# Worked Problems on a Minibinder for a GNAT Family Acetyltransferase

The target is an acetyltransferase, a GNAT family protein from Parabasalia.

Target sequence: MVSINRWSLDDIWHYSRVNIDPWTETYSIPFYMYYTILWPELAWTTRNNDGNIVGYIIGQADTSTKGEEKGHVTAVTIAEDNRRTGLATLLMGLLEKASDEYFKAQFVDLFVRPTNHSAQTMYNKMGYTLYRTIINYYATLNEDGYDMRKSMPRDDKKKFMIPLPRPVTADELDWKIKH

Starting binder sequence: MIFDDEDDFFEKLSEFLEEHKDENGELSEEKLKILPGEKDEENNVTFVFEDEDGKIYTFKVKR

Backbone model:
Amino acid sequence: MVSINRWSLDDIWHYSRVNIDPWTETYSIPFYMYYTILWPELAWTTRNNDGNIVGYIIGQADTSTKGEEKGHVTAVTIAEDNRRTGLATLLMGLLEKASDEYFKAQFVDLFVRPTNHSAQTMYNKMGYTLYRTIINYYATLNEDGYDMRKSMPRDDKKKFMIPLPRPVTADELDWKIKH
Amino acid sequence: MIFDDEDDFFEKLSEFLEEHKDENGELSEEKLKILPGEKDEENNVTFVFEDEDGKIYTFKVKR
Repeated sequence: MVSINRWSLDDIWHYSRVNIDPWTETYSIPFYMYYTILWPELAWTTRNNDGNIVGYIIGQADTSTKGEEKGHVTAVTIAEDNRRTGLATLLMGLLEKASDEYFKAQFVDLFVRPTNHSAQTMYNKMGYTLYRTIINYYATLNEDGYDMRKSMPRDDKKKFMIPLPRPVTADELDWKIKH
Repeated sequence: MIFDDEDDFFEKLSEFLEEHKDENGELSEEKLKILPGEKDEENNVTFVFEDEDGKIYTFKVKR
């Protein structure tokens, strides 16, 4: 059994002991504090019966341009032992619903490595499709990034999912991502 | 402190947290308490900490 909660800043003192996986060690405490206070509606944790965090999601929203409001999956992580239990789908659904309800999002997007076929397959099953390629987004890996999008219900004709024909550079992205 | 550069904020906050680790390199709620922060209508964000002596530290990030 797992429980689902909004992210709390107090969680930064408790998750680090029990959440020893590559994804948790990649992100700094300021990262968690910054995104969870700016967009608390888009930040969720899941916990097992022992109270340990076994997954989380953190997002961003941009409402600066009327008619082009959007959400972004900044980070989603499921502990290895809890994968294939539908937790990622659940967390993504919470972020998507909040993006729509609180921020009037037309779509939600995310970035993924082209070589991460497992994640791409998972996002495809959730309704995300490739929108554009970001040239050398993962520069330390000498690898492009895929920008994948899913329209929210208010984009009923899915116009924001129509793929762009040309790759873009990181400078052209709407999102500034901290790691 | 007041920041208009997110990278500078992340760097300085990381240094601040490092300064408050114990001899084992660990942070604890007893050493450094996180108080409720805030987000204003311009999306400026304030983070507030209280150390074990009751001293208040404020980090404000301007968006």

Every structure and every binding effect discussed here is a computational prediction, not a laboratory measurement.

## Helix 1 beside Y34 and P30

Round 1. The parent, meaning the best design so far, is the starting binder. Its E6, on helix 1, hydrogen-bonds to and packs against target Y34, while L32, on strand 2, only grazes target W13. What do the substitutions E6D and L32K do together?

Prediction: no real change, so the parent stays. D6 keeps its hold on target Y34 and adds salt bridges to target K176 and K178, and K32 now packs on W13 and hydrogen-bonds to target H14. Elsewhere, binder K39 loses its hydrogen bond to the backbone of target L38, and E29 loses W13. The gains and losses may simply cancel.

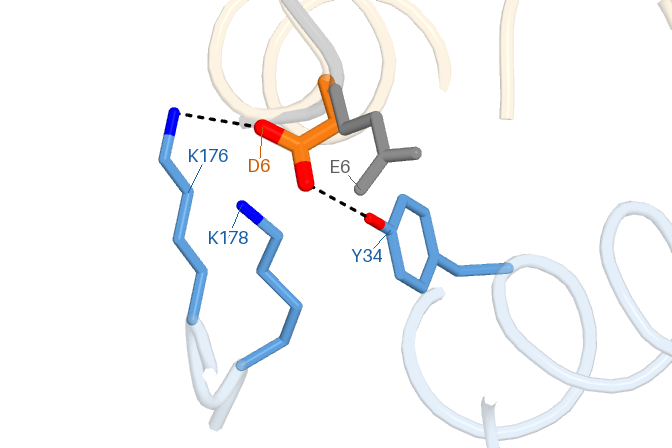
E6D with target Y34, K176 and K178; the old side chain is gray, the new one orange and the target's residues blue. Only one of the repeated predictions is pictured each time, with dashes for its possible hydrogen bonds; a bond that most other predictions lack is treated as absent in the text.

Round 2. Two helix 1 residues of the same parent change: D7, which forms a salt bridge with target K178, and L13, which packs on target P30. How does the pair D7N and L13M fare?

Prediction: the pair is expected to help, and both substitutions are carried forward. N7 hardly meets K178, while M13 still packs on P30. Binder F9 now reaches P30 and N43 reaches target L38. Those added contacts may outweigh the lost salt bridge, but the round cannot say which substitution matters.

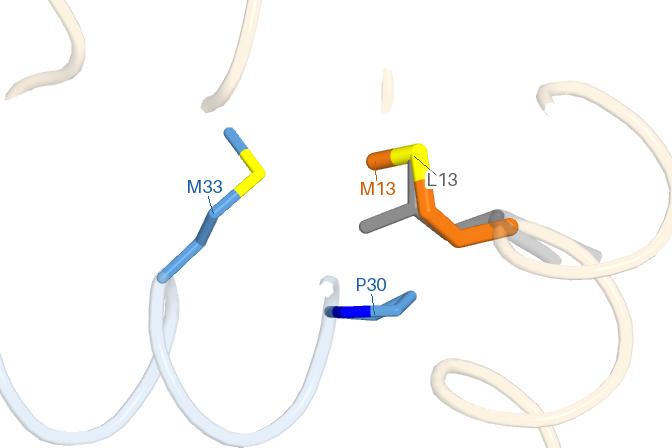
L13M with target P30 and M33.

Round 3. In the new parent, M13 packs on target P30, and E38, on strand 2, has only slight contact with target I37. What follows from M13E with E38P?

Prediction: a large loss, and the parent stays. The model no longer places either new side chain with confidence, so there are no new contacts to read. One likely reason is that E13 puts a charge where a nonpolar side chain had met a proline, though P38 could be equally to blame.

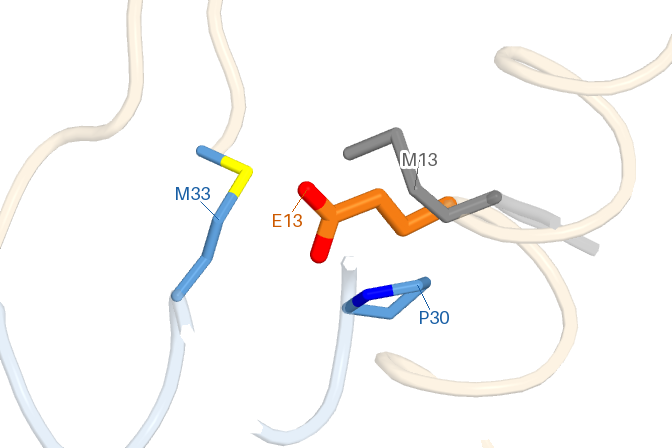
M13E with target P30 and M33.

## Helix 1 and the loop that follows it

Round 4. Binder E6 now hydrogen-bonds to target Y34 and Y35 and packs on Y34. M13 packs on target P30, and E29, in the loop after helix 1, has no lasting contact with the target. Do E6P, M13L and E29K improve on this?

Prediction: the trio comes out ahead and becomes the parent. P6 gives up the hydrogen bonds but packs on target Y34 and I177. L13 touches P30 and M33, and K29 packs on target W13 and forms a salt bridge with target D10. The opposite charges of K29 and D10 probably contribute, but the three effects are not separated.

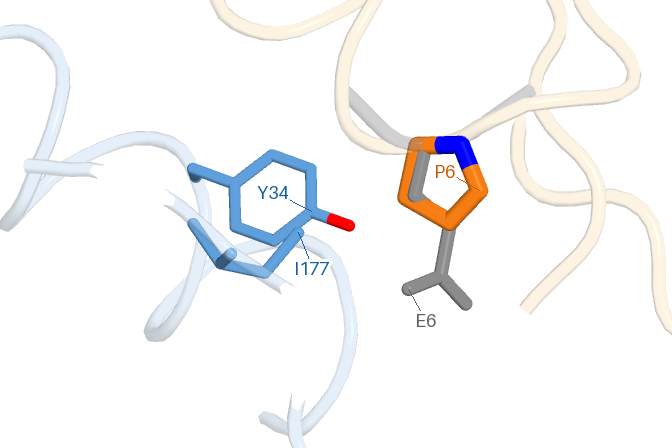
E6P with target Y34 and I177, the old binder laid onto the new pose.

Round 5. Neither S28, in the same loop, nor P36, on strand 2, makes a lasting contact with the target. Can S28T and P36V matter?

Prediction: by the model, the changed binder is more likely to bind, and both substitutions are kept. Yet T28 only brushes target W13, and V36 still touches nothing on the target. The whole pose shifts: binder L17 gains target I29, K39 gains I37, and L13 loses M33. These contacts do not clearly explain the gain.

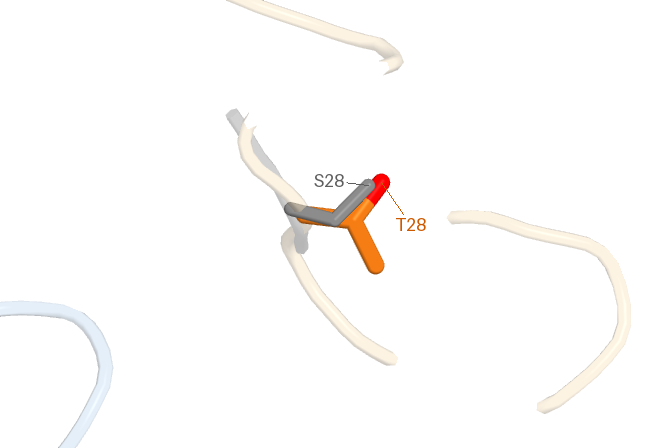
S28T, the old binder laid onto the new pose, with no target residue close enough to be drawn.

## Helix 1, the loop and the strands

Round 6. Binder L17, on helix 1, packs on target I29 and P30. F47, on strand 3, packs on target L9, M33, Y34 and I37. What happens with L17P and F47G?

Prediction: the pair is computed to be strongly unfavorable, and the parent is unchanged. Neither new residue has a dependable position in the model. Glycine has no side chain to replace the broad nonpolar surface of F47, which may account for part of the damage. A proline within a helix is a second suspect.

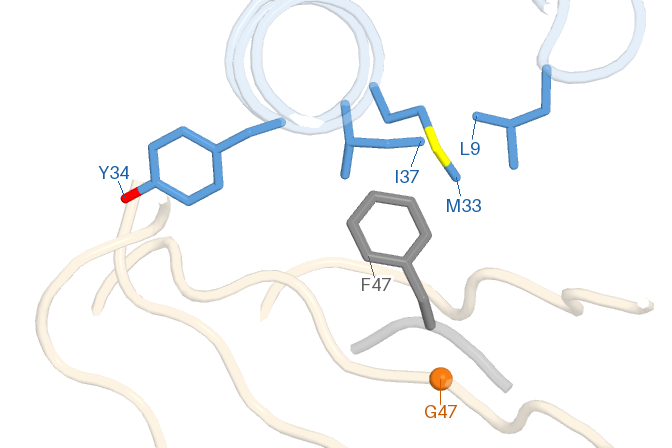
F47G with target L9, M33, Y34 and I37, the variant laid onto the earlier design's pose.

Round 7. Three helix 1 residues change at once. P6 packs on target Y34, N7 on target K178, and L13 on target P30. How do P6W, N7E and L13V compare with the parent?

Prediction: far behind, so the parent stays. W6 touches more of the target (Y34, L38 and K178), and V13 keeps P30, but E7 makes no lasting contact. The pose shifts, and binder F9, V45 and V61 all lose Y34. The bulk of W6 may be what disturbs them, though the round does not isolate it.

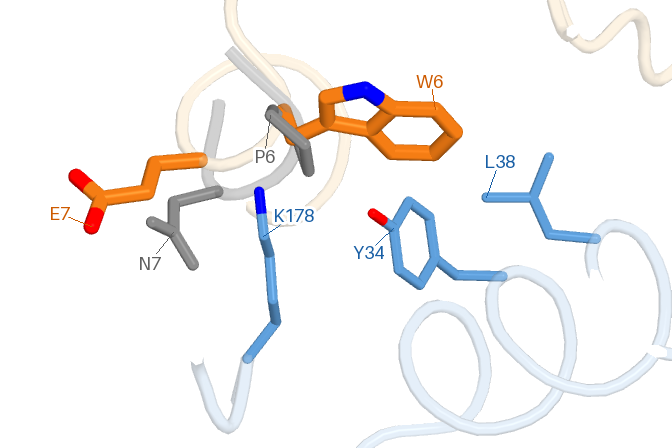
P6W and N7E with target Y34, L38 and K178.

Round 8. In the parent, L13 packs on target P30, L17 on target I29 and P30, and K29 on target W13. What is the combined effect of L13M, L17F and K29A?

Prediction: roughly level with the parent, which is retained. M13 keeps P30, and F17 keeps I29 and P30 while adding target M33. A29 loses W13. Positions 13 and 17 both stay nonpolar, which probably helps the binder tolerate the set.

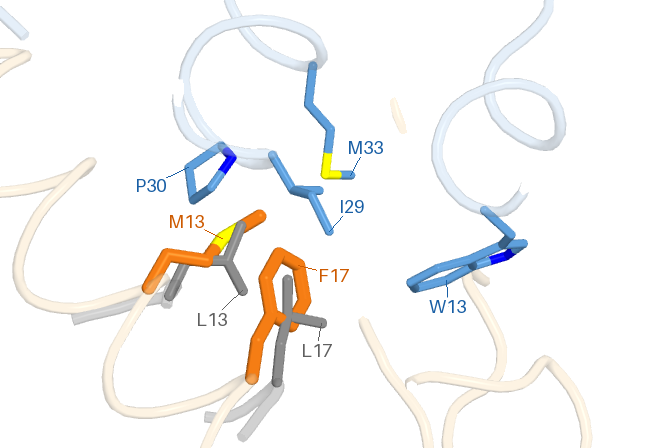
L13M and L17F with target W13, I29, P30 and M33.

Round 9. Binder K39, on strand 2, packs on target I37 and L38 and hydrogen-bonds to the backbone of L38. F49, on strand 3, packs on target M33. Where do K39E and F49N lead?

Prediction: to a severe loss, leaving the parent in place. E39 drops K39's contacts and sits near target E41, while N49 has no lasting contact. The pose shifts, and binder V45 and V61 lose Y34. Two negative charges close together, E39 and E41, offer a plausible reason, but F49N may share the blame.

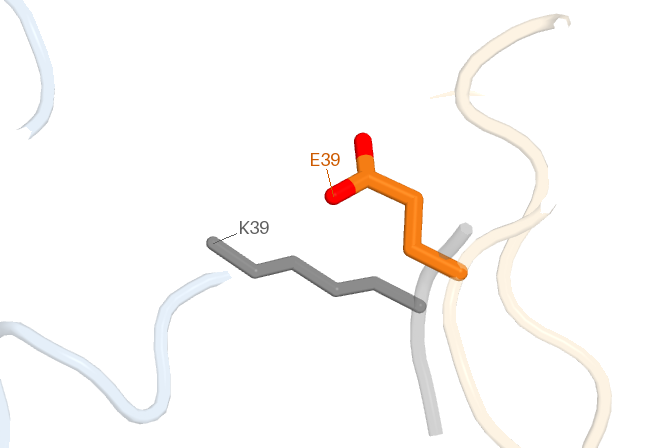
K39E, the old binder laid onto the new pose, with no target residue close enough to be drawn.

## From the S16 loop to strand 4

Round 10. F16, on helix 1, and E26, in the loop after it, both lack lasting contact with the target. What do F16L and E26F change?

Prediction: a gain, and both substitutions join the parent. L16 still touches nothing on the target, but F26 now packs on target S16. Replacing a charged side chain with a large nonpolar one probably adds contact surface here, although F16L may also play a part.

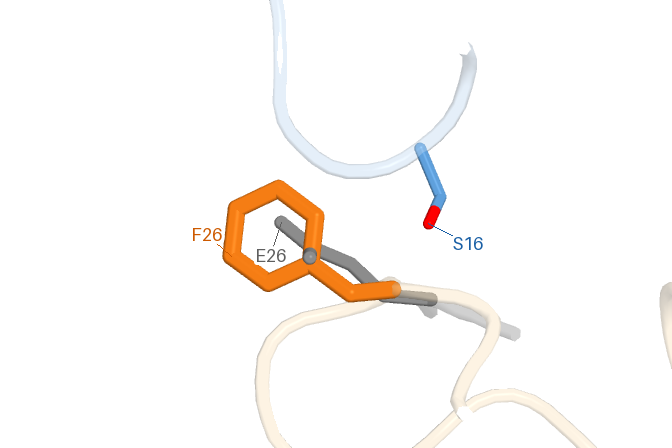
E26F with target S16.

Round 11. Binder G37, on strand 2, lightly touches target L9 and I37, and V61, on strand 4, packs on target Y34. Are G37P and V61N an improvement?

Prediction: no, the pair comes out plainly behind, and the parent stays. At first sight the new contacts look good: P37 packs on L9 and I37, and N61 packs on Y34 and hydrogen-bonds to it. But binder F9 loses P30 and F47 loses Y34. Swapping nonpolar V61 for a polar residue may cost more than the hydrogen bond returns.

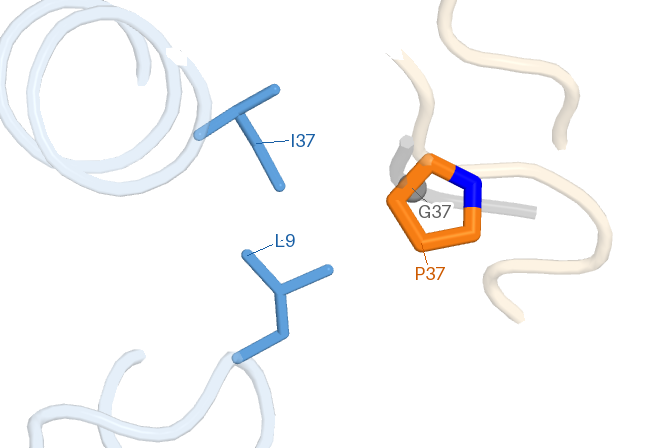
G37P with target L9 and I37.

Round 12. T28 and L32 of the parent each have only marginal contact with target W13. What comes of T28D with L32K?

Prediction: the double change is much less likely to bind, by the model, so the parent is kept. K32 packs on W13, but D28 has no lasting contact. The pose shifts, costing F9 its contact with P30 and L17 its contact with I29, even as binder R63 gains a salt bridge to target E41. L32K was roughly neutral beside E6D in an earlier parent, so the negative charge of D28 is the likelier problem, though this is not proven.

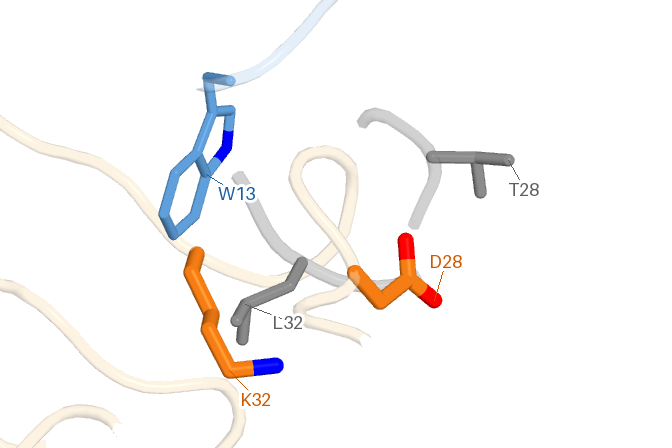
T28D and L32K with target W13.

## Helix 1 and the two loops

Round 13. Binder L13 packs on target P30 and M33, and its helix neighbor L17 on target I29 and P30. How does the parent respond to L13M and L17N?

Prediction: a large loss, so nothing is carried forward. M13 keeps P30 but loses M33, and N17 barely meets I29 and P30. L13M also appeared in a round that came out level, so suspicion falls on L17N, which puts a polar side chain against nonpolar residues.

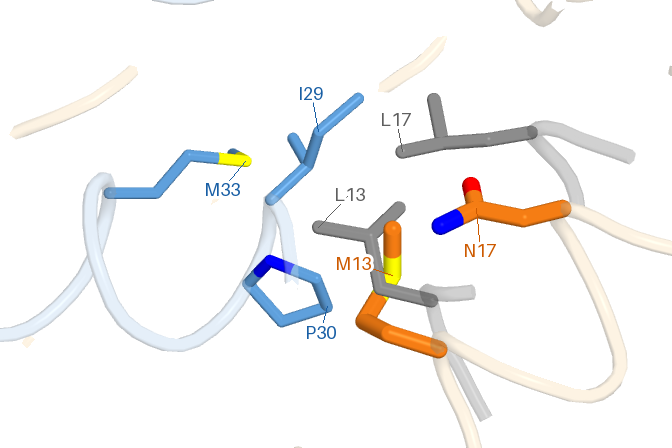
L13M and L17N with target I29, P30 and M33.

Round 14. Binder F26 packs on target S16, and R63, near the end of the chain, packs on target W39. What do F26Y and R63K do?

Prediction: the two designs are nearly even, and the parent remains. Y26 packs on target R17 instead of S16, while K63 has no lasting contact. Tyrosine is still aromatic and lysine still positive, which may be why so little changes.

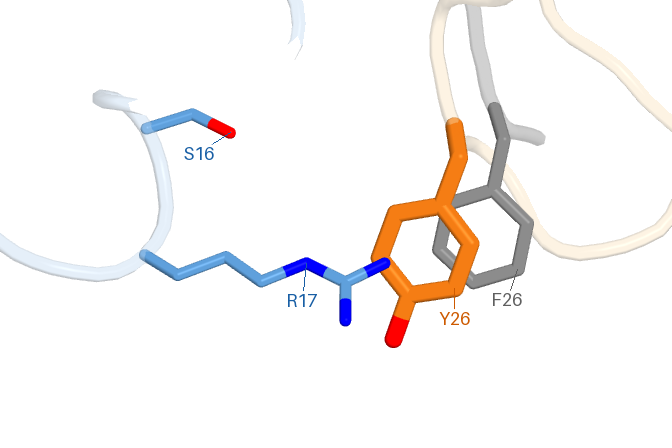
F26Y with target S16 and R17.

## Strand 3, then helix 1 with strand 4

Round 15. Three strand 3 residues change. V45 packs on target Y34, I37 and L38; F47 on target L9, M33, Y34 and I37; and F49 on target M33. What is the result of V45D, F47Q and F49L?

Prediction: the trio is expected to hurt badly, and the parent stands. D45 and L49 make no lasting contact, and Q47 keeps only I37. The pose shifts, and binder F9 loses P30 while F10 loses F31. The likely cause is the loss of nonpolar surface across the strand, with no single substitution singled out.

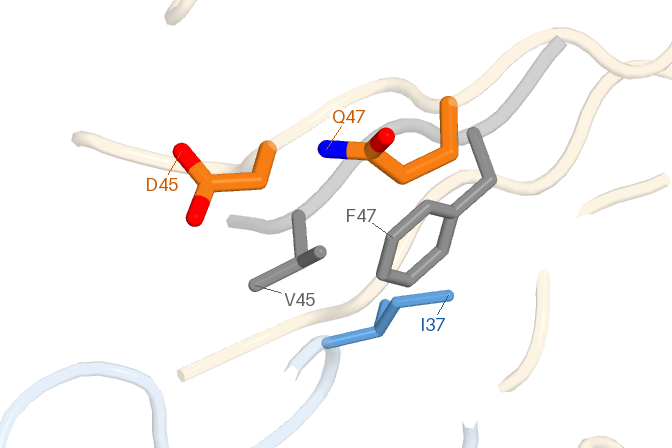
V45D and F47Q with target I37, the old binder laid onto the new pose.

Round 16. On helix 1, F9 packs on target P30 and Y34, and F10 on target P30, F31, Y34 and Y35. On strand 4, V61 packs on Y34. Can the binder accept F9Y, F10D and V61Y?

Prediction: a large loss, and the parent is unchanged. None of the three new side chains is placed with confidence. A charged D10 amid nonpolar and aromatic target residues is the plainest suspect, but the other two cannot be cleared.

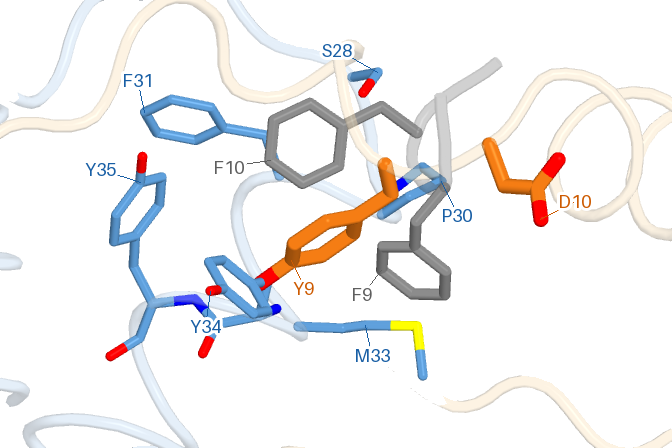
F9Y and F10D with target S28, P30, F31, M33, Y34 and Y35, the variant laid onto the earlier design's pose.

## The best design

The parent from round 10 is the best design overall, predicted to be far ahead of the starting binder. It carries E6P, D7N, F16L, E26F, S28T, E29K and P36V.

Final binder sequence: MIFDDPNDFFEKLSELLEEHKDENGFLTKEKLKILVGEKDEENNVTFVFEDEDGKIYTFKVKR

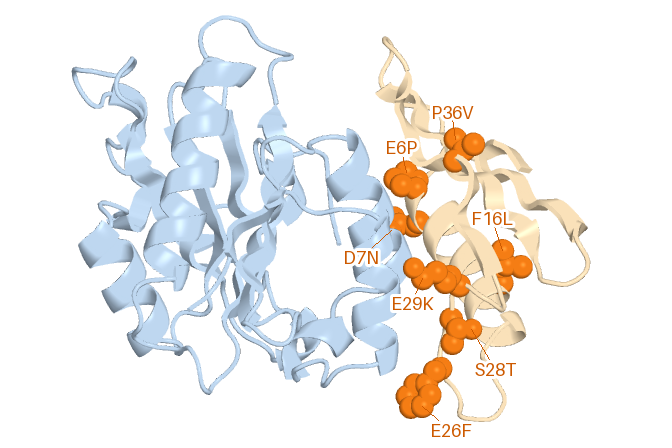
The whole final complex, with the target pale blue, the binder pale orange and the side chains that differ from the start shown as orange spheres.

## What this target wants from a binder

The predictions favor a nonpolar core. On helix 1, F9, F10, L13 and L17 cover target I29, P30, F31, M33, Y34 and Y35. Leucine and methionine both seem workable at 13, and phenylalanine at 17. Packages that put a charge at 10 or 13, or asparagine or proline at 17, did badly.

On the strands, I34, V45, F47, F49 and V61 meet L9, W13, M33, Y34, I37 and L38. Every change tried at 45, 47, 49 or 61 came in a losing package, so keeping these residues is the safer choice, even though no single one was isolated.

Around that core, the predictions favor lysine at 39, beside L38 and away from a negative charge near E41. Lysine at 29 can pair with D10, but alanine was tolerated in one package. An aromatic residue suits 26, next to S16. At 6, proline appeared in a gaining package and tryptophan in a losing one.

New contacts alone are a poor guide: several losing packages gained some. A sounder habit is to ask whether F9, V45 and V61 still hold P30 and Y34.